# Comparing antibody variants against an Acinetobacter DUF2283 protein

An arginine, able both to donate hydrogen bonds and to pack with its long side chain, lies on a strand of the target, a DUF2283 domain-containing protein from Acinetobacter. The binder was an antibody Fv.

Target: MNIIYRNDTDKVIRVFIEPSTDEFFLNKNDEIKIVCNSLESISEISHTYNNESIIIWLPRSTKGTVFINDVHVESLTESRYW

Starting design: VH: QVQLQESGPGLVKPSQTLSLTCSFSGFSMDDIFAAVGWIRQPSGKGLEWLAHIYRYDITLYNPSLKSRLTISKDTSKNQVSLKITSVTAADTAVYFCAHTDRLRPEKLYWGQGTLVTVSS VL: DIQMTQSTSSLSASVGDRVTITCRASQSLSAGLNWYQQKPGKAVKLLIYYVSNLQSGVPSRFSGSGSGTDYTLTISSLQQEDFATYFCQQSKTPPFTFGQGTKLEIK

The two are predicted to dock like this:
Amino acid sequence: MNIIYRNDTDKVIRVFIEPSTDEFFLNKNDEIKIVCNSLESISEISHTYNNESIIIWLPRSTKGTVFINDVHVESLTESRYW
Amino acid sequence: QVQLQESGPGLVKPSQTLSLTCSFSGFSMDDIFAAVGWIRQPSGKGLEWLAHIYRYDITLYNPSLKSRLTISKDTSKNQVSLKITSVTAADTAVYFCAHTDRLRPEKLYWGQGTLVTVSS
Amino acid sequence: DIQMTQSTSSLSASVGDRVTITCRASQSLSAGLNWYQQKPGKAVKLLIYYVSNLQSGVPSRFSGSGSGTDYTLTISSLQQEDFATYFCQQSKTPPFTFGQGTKLEIK
């Protein structure tokens, strides 16, 4: 499953991935993609929106690969197991 | 009012294990975004980040010291501990613990620091 | 690892001067750049978080700016109490590295 977010605001948005504790910064027009092949339904994911941030809640033991503007970035979501 | 205080042995002999404790109040490690980290400063030198620990027992270590570091927490006692194995004179420094709320980075609090000297 | 470089280790300036302290990262930082002040015998104090946000209780003469790899801390009118060492730190990716510091001495 591919999960994609784009920052269309004029502010820097922080993206948190939980429970892995990843944090990423998105400038205006940046796009983050999270590839979680173990997820079967969008209903397994929840979101919390805060002032200038979004928190993506994945099920425990969910691995995913993270891309910013189609460039792979290192993440705890990929490298650690929860 | 968040407060943190470091405690340590003051003096440690080379090759031994250095143990540090951060005792805190005003937050809990059961708070989802709570983080506690350790930073050290050798005399007359810059700051070096050592480790962080988070609510879900997630730990991050400085790769240059990772094989020698262990961070742990006791949430019921409001304590975080750091151990450094096989110490040398290069580990002589003031050691700080610090708390941040990962969601609100302006909520950053440092302890006063504790000096640890590694000497025969 | 992201290396943080403060090319100036020491600056001397007079009260009332405009002072600029620079910091360079080995990789582009989005917004994960902070500035700290440390006075002798005192705890480390956060001045600026995320490039340009002034911490509560910090005087408005302090400001931060920059993008990409190049960042600055500016003191618009130096005061006697601003004698200290100033550190930048990147908070984008572990290890969360610090610059080596710039010591500001007041003439």
């Amino acid at each position: 499953m591919n999960i994609i977010y784009r920052n269309d605001t004029d502010k820097v948005i922080r993206v948190f991935i939980e429970p892995s504790t990843d944090e990423f910064f998105l400038n205006k027009n940046d796009e983050i993609k999270i590839v979680c092949n173990s997820l079967e339904s969008i209903s397994e994911i929840s979101h919390t929106y805060n002032n200038e941030s979004i928190i993506i809640w994945l099920p425990r033991s969910t691995k995913g690969t993270v891309f910013i503007n189609d460039v792979h970035v290192e993440s705890l979501t990929e490298s650690r197991y929860w | 009012q968040v407060q943190l205080q470091e405690s340590g042995p003051g003096l440690v002999k080379p090759s031994q294990t250095l143990s540090l404790t951060c005792s805190f109040s005003g937050f809990s490690m059961d708070d989802i975004f709570a983080a506690v980290g350790w930073i050290r400063q050798p005399s007359g030198k810059g700051l070096e980040w050592l480790a962080h620990i988070y609510r879900y027992d997630i730990t991050l270590y400085n790769p240059s010291l990772k094989s020698r570091l262990t961070i742990s927490k006791d949430t019921s006692k409001n304590q975080v501990s750091l151990k450094i194995t096989s110490v040398t004179a290069a580990d002589t420094a003031v050691y700080f613990c610090a708390h941040t709320d990962r969601l609100r980075p302006e909520k950053l609090y440092w302890g006063q620091g504790t000096l640890v000297t590694v000497s025969s | 690892d992201i290396q943080m470089t403060q090319s100036t280790s020491s600056l001397s300036a007079s009260v009332g001067d405009r002072v600029t302290i620079t910091c360079r990262a080995s990789q582009s930082l989005s917004a994960g750049l902070n500035w700290y002040q440390q006075k002798p015998g005192k705890a480390v104090k956060l001045l600026i978080y995320y490039v340009s946000n002034l911490q509560s209780g910090v005087p408005s003469r302090f400001s931060g700016s920059g993008s990409g790899t190049d960042y600055t801390l500016t003191i618009s009118s130096l005061q006697q109490e601003d004698f200290a060492t100033y550190f930048c730190q990147q908070s984008k990716t572990p290890p969360f590295t610090f610059g080596q510091g710039t010591k500001l001495e007041i003439k």

Numbering is sequential along each chain, rather than following an antibody scheme. Nothing was measured in a lab: all structures and outcomes were computed. Each trial changed the current lead, initially the starting design, and only improvements were carried forward.

## Trial 1: VH F33→K + VH L103→W

The starting design had no reliable placement on the target, so neither old residue had known contacts. Owing to these changes, the predicted complex weakened. The variant's placement was also uncertain, leaving the cause unexplained.

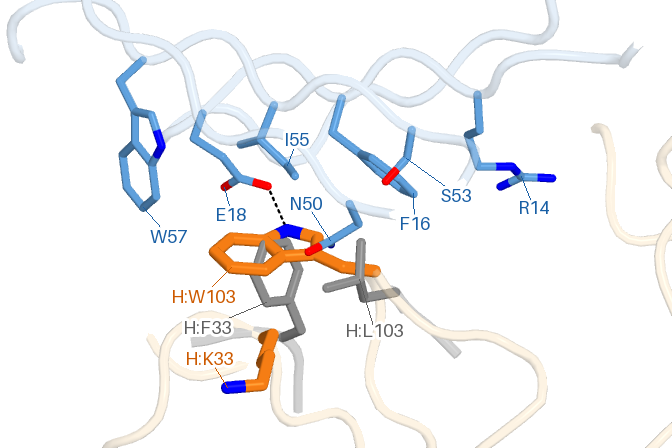
VH F33→K + VH L103→W near target R14, F16 and I55, with old side chains gray, new ones orange and target residues blue. Only one of the repeated predictions is pictured each time, with dashes for its possible hydrogen bonds; the discussion ignores those that don't recur across predictions.

## Trial 2: VH Y56→A

This change cut a tyrosine with no known partners down to a methyl group. The takeaway was that predicted binding deteriorated. The ring may have offered useful packing surface, though no dependable pose showed it.

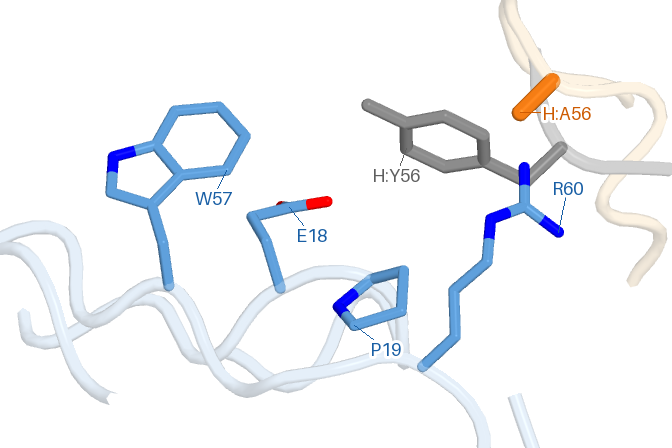
VH Y56→A near target E18, P19 and W57.

## Trial 3: VL S30→T + VL Y50→Q

One change added a methyl group and the other swapped a ring for an amide, both at positions without established contacts. For this binder, the pair hindered modelled binding. The pose remained unresolved, and neither change could be blamed individually.

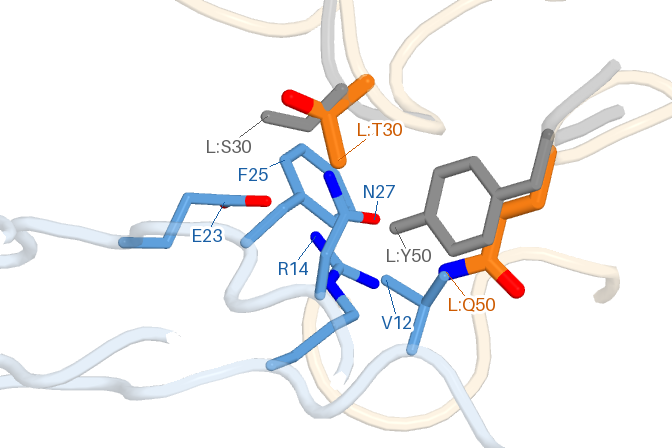
VL S30→T + VL Y50→Q near target R14, F25 and N27.

## Trial 4: VL Y50→H + VL S91→V

A smaller ring replaced the tyrosine and a hydrophobic branch replaced the serine, whose earlier contacts were likewise unknown. With both changes made, predicted recognition of the target improved greatly, and the variant became the current lead.

The antibody now had a defined pose. VH loops as well as VL loops met the target, with VL H50 lying against target R14 and F25 and VL V91 just grazing F25. Histidine may fit that surface better than tyrosine, or valine may support its own loop, but neither was tested alone.

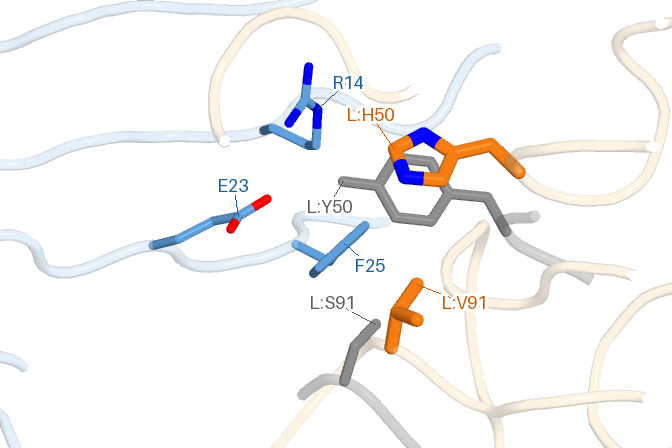
VL Y50→H + VL S91→V near target R14, E23 and F25.

## Trial 5: VH R55→A + VH L103→Y

VH R55 had no consistent partner, whereas VH L103, in CDR-H3, made a backbone hydrogen bond to target R14 and nestled against F16 and I55. Placed in the current lead, the pair shifted predicted binding sharply for the worse. No reliable pose remained. Tyrosine may have been too bulky, although the lost arginine could have mattered indirectly.

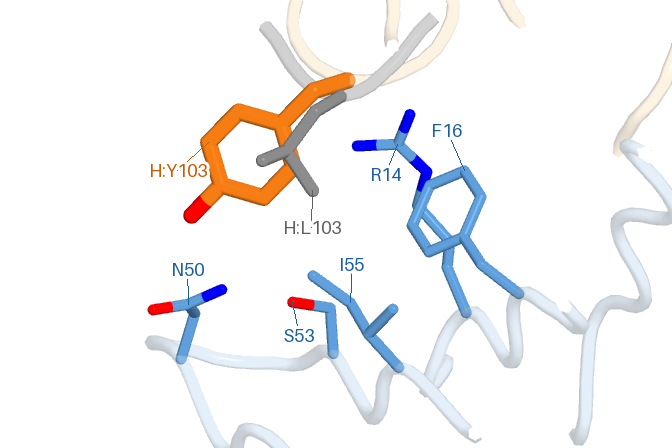
VH L103→Y near target R14, F16 and I55.

## Trial 6: VH Y56→W + VH I58→V

In CDR-H2, VH Y56 rested on target P19, and VH I58 touched target T21 and W82. Owing to these changes, the modelled complex strengthened, and both were carried forward.

VH W56 still covered target P19, while VH V58 kept T21 but no longer reached W82. Aromatic rings stack well on proline, so the broader indole plausibly helped, though valine's contribution could not be separated.

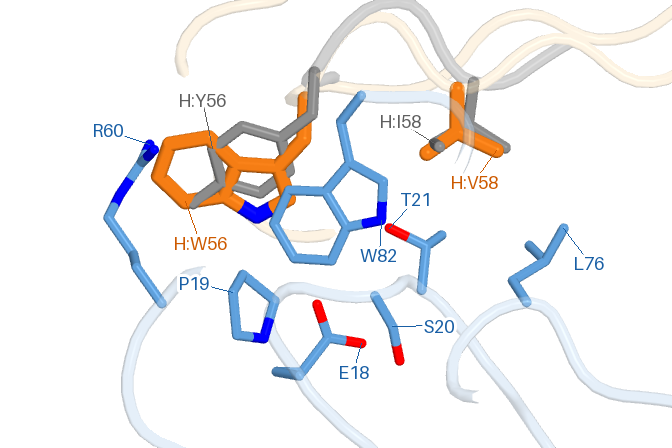
VH Y56→W + VH I58→V near target P19, T21 and W82.

## Trial 7: VH I32→M + VL S30→F

VH I32 leaned on target W57, while VL S30 touched target V12 and F25 and hydrogen-bonded to N27. The takeaway was a steep decline in predicted binding. The antibody's placement became uncertain. Phenylalanine is much larger than serine and lacks its hydroxyl, a possible cause, but methionine may also have contributed.

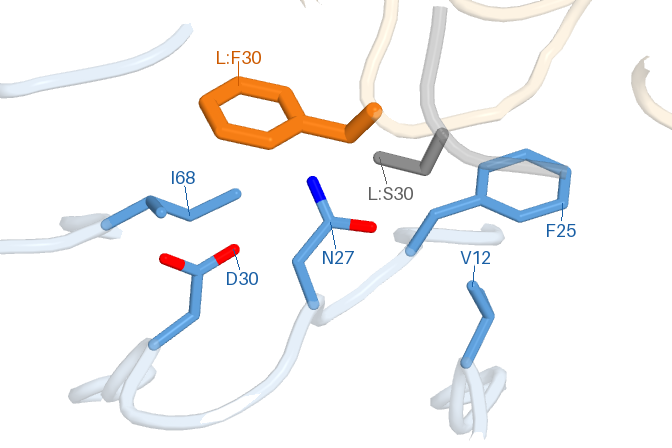
VL S30→F near target V12, F25 and N27.

## Trial 8: VH L103→I

The leucine that engaged target R14, F16 and I55 was exchanged for its isomer. For this binder, the change severely hindered predicted binding. VH I103 kept only F16, losing both I55 and the backbone bond to R14. Branching next to the backbone probably altered the side chain's reach and the loop's seating.

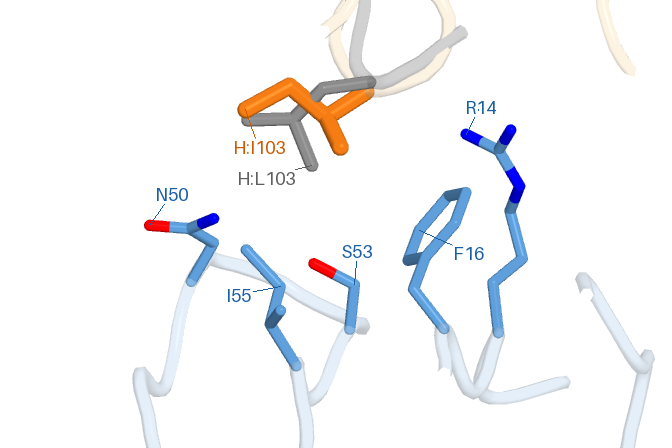
VH L103→I near target R14, F16 and I55.

## Trial 9: VL G32→M

VL G32, in CDR-L1, only brushed target F25. With methionine there, computed recognition deteriorated badly. No trustworthy pose survived. A glycine with little contact can still matter, perhaps by leaving room or permitting a particular backbone shape.

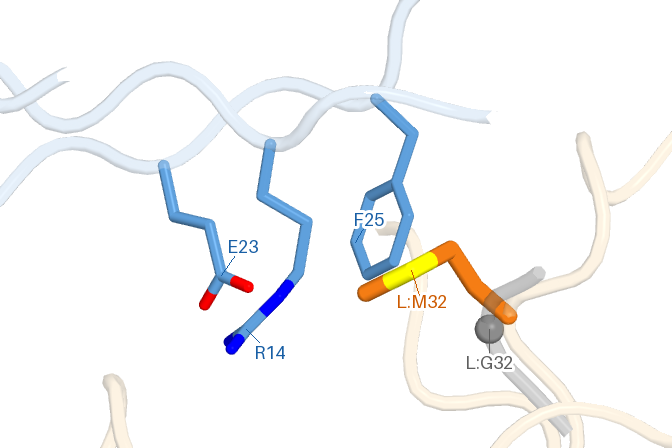
VL G32→M, laid onto the earlier design's pose, near target R14, E23 and F25.

## Trial 10: VL K92→Y

VL K92, in CDR-L3, lay against target F25. Placed in the current lead, tyrosine shifted predicted binding favorably and was kept.

VL Y92 met the same phenylalanine, which probably suited another ring better than a flexible, charged lysine. Elsewhere, VH F33 gained contact with target F16 and VL S30 lost target V12, suggesting a small resettling of the interface.

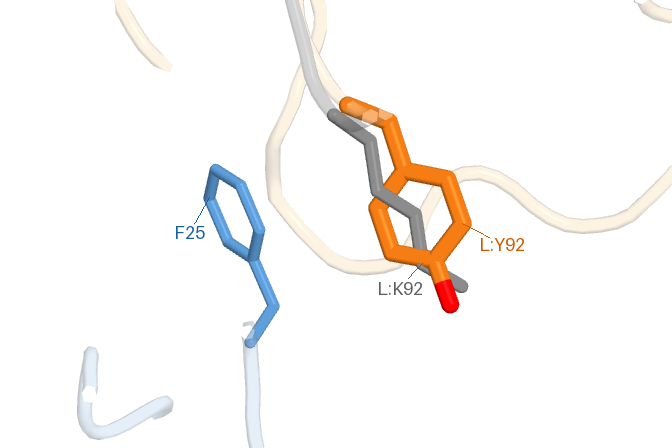
VL K92→Y beside target F25.

## Trial 11: VH F33→W + VL Y92→L

VH F33 sat against target F16 and I55, and VL Y92 against target F25. Owing to this pair, the predicted complex weakened. Both new residues kept those partners, but VH W56 lost a hydrogen bond that it made to target E18 in the current lead. That loss may have contributed, though it could not be traced to either change.

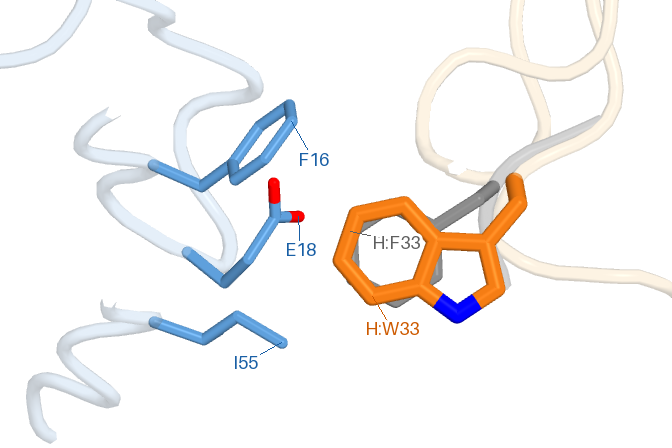
VH F33→W near target F16, E18 and I55.

## Trial 12: VH L103→M

An unbranched side chain replaced the leucine facing target R14, F16 and I55. The takeaway was that modelled binding deteriorated. Methionine preserved the backbone bond and both packing partners, so the contacts did not explain the decline. Its greater flexibility may have carried a cost.

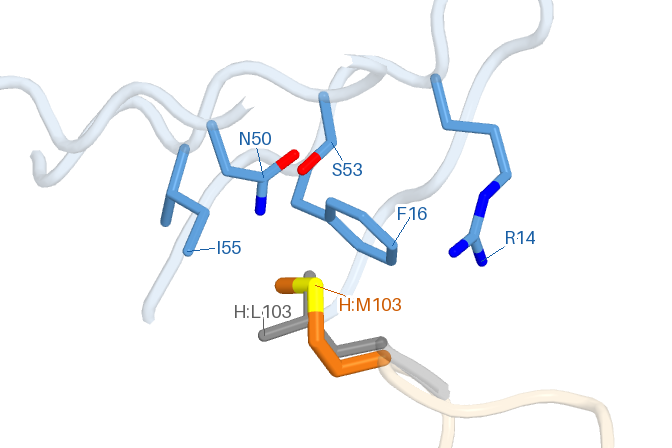
VH L103→M near target R14, F16 and I55.

## Trial 13: VH L103→V

The same leucine, spanning target F16 and I55, was shortened by one carbon. For this binder, valine greatly hindered predicted binding.

VH V103 retained target F16 and the bond to R14 but missed I55. VH F33 traded target F16 for E18 and W57, and VL A31 lost target F25. Valine and isoleucine both lost I55 and cost more than methionine, suggesting that reaching it mattered.

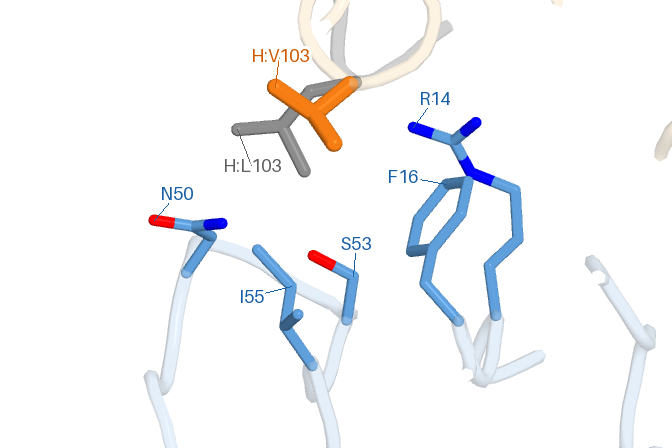
VH L103→V near target R14, F16 and I55.

## Trial 14: VH P105→W + VL Y92→F

VH P105 pressed against target R14, and VL Y92 against target F25. With both replaced, predicted recognition fell steeply. The complex no longer had a dependable pose. Exchanging a compact, rigid proline for tryptophan seemed a likelier cause than removing a hydroxyl, but the trial could not distinguish them.

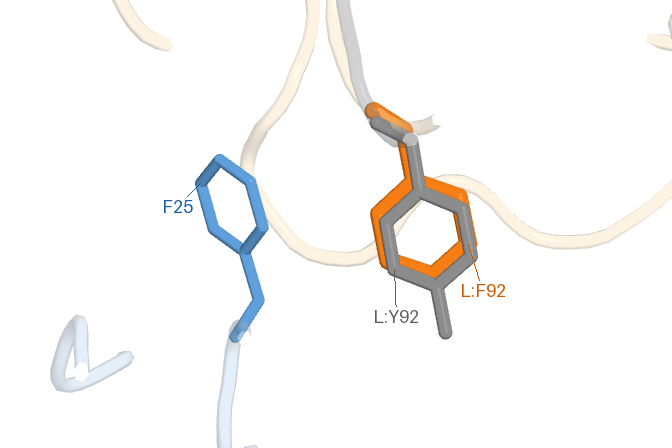
VL Y92→F beside target F25.

## Trial 15: VL G32→N

The glycine skimming target F25 received a polar side chain. Placed in the current lead, asparagine shifted computed binding strongly for the worse.

VL N32 contacted target F25, and both it and VL H50 formed hydrogen bonds to target R14. However, VH L103 lost its backbone bond to that arginine, VL S30 lost target F25, and VL A31 lost target V12. New bonds need not be a net gain: as with methionine here, added bulk probably disturbed a close fit.

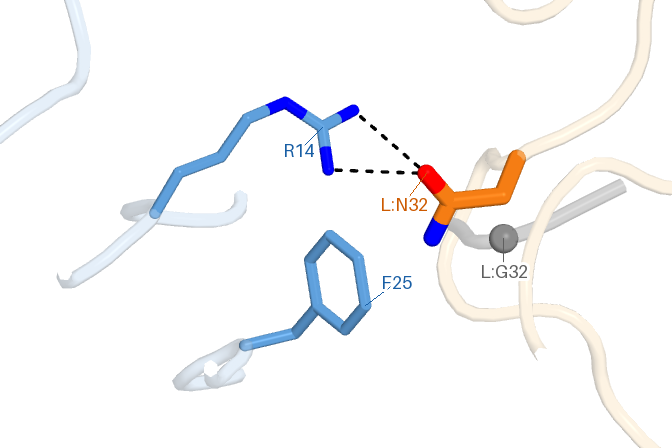
VL G32→N near target R14 and F25.

## Trial 16: VH W56→N + VL Y92→L

VH W56 covered target P19 and hydrogen-bonded to E18, while VL Y92 met target F25. Owing to these changes, the predicted complex weakened greatly.

VL L92 still touched F25, but VH N56 made only a hydrogen bond to the backbone of target P19. Losing the ring probably hurt, consistent with the earlier alanine at this position, although leucine may have shared the blame.

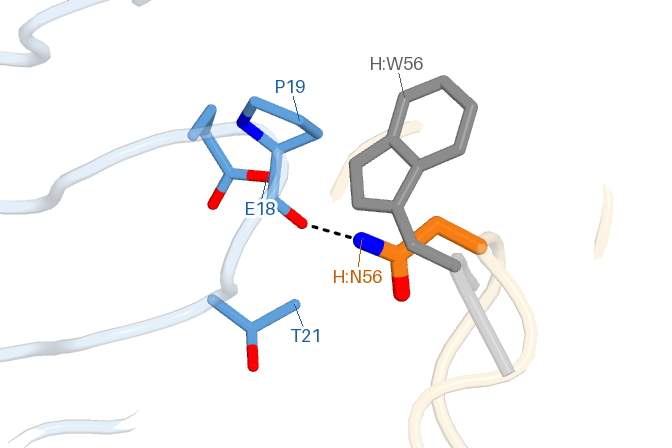
VH W56→N near target E18, P19 and T21.

## The resulting design

The best design overall came from trial 10 and ranked far above the start in predicted binding. It carried VH Y56→W + VH I58→V + VL Y50→H + VL S91→V + VL K92→Y, and its interface was modelled with confidence.

Final design: VH: QVQLQESGPGLVKPSQTLSLTCSFSGFSMDDIFAAVGWIRQPSGKGLEWLAHIYRWDVTLYNPSLKSRLTISKDTSKNQVSLKITSVTAADTAVYFCAHTDRLRPEKLYWGQGTLVTVSS VL: DIQMTQSTSSLSASVGDRVTITCRASQSLSAGLNWYQQKPGKAVKLLIYHVSNLQSGVPSRFSGSGSGTDYTLTISSLQQEDFATYFCQQVYTPPFTFGQGTKLEIK

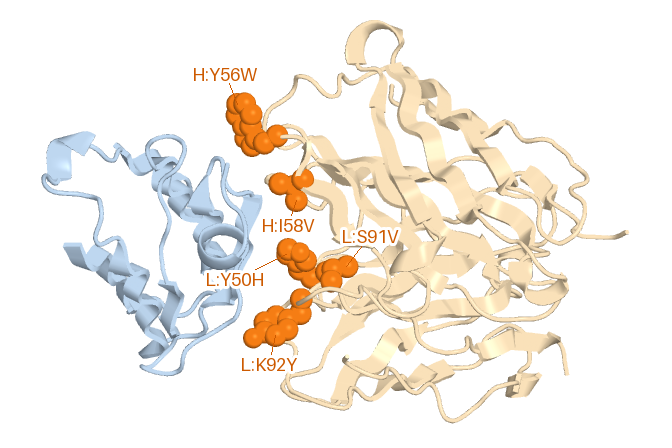
The whole final complex, with the target pale blue, the binder pale orange and side chains that differ from the start as orange spheres.

## What this target wants from a binder

At target R14, F16 and I55, the predictions favored a closely fitted CDR-H3. VH R102 and VH L103 made backbone hydrogen bonds to R14, VH P105 lay against it, and VH R102 also formed a salt bridge with target E18. Leucine was preferred at VH 103 over every alternative tried, sharing its hydrophobic patch with VH F33.

Around target F25, they favored tyrosine at VL 92, glycine at VL 32, and histidine at VL 50 paired with valine at VL 91. The small VL S30 supplied a hydrogen bond to target N27. At target P19 and T21, they favored a large aromatic at VH 56 together with valine at VH 58.

The predictions argued against branching next to the backbone at VH 103, adding bulk at VL 32, removing the ring at VH 56, and gaining new hydrogen bonds to target R14 at the expense of existing contacts.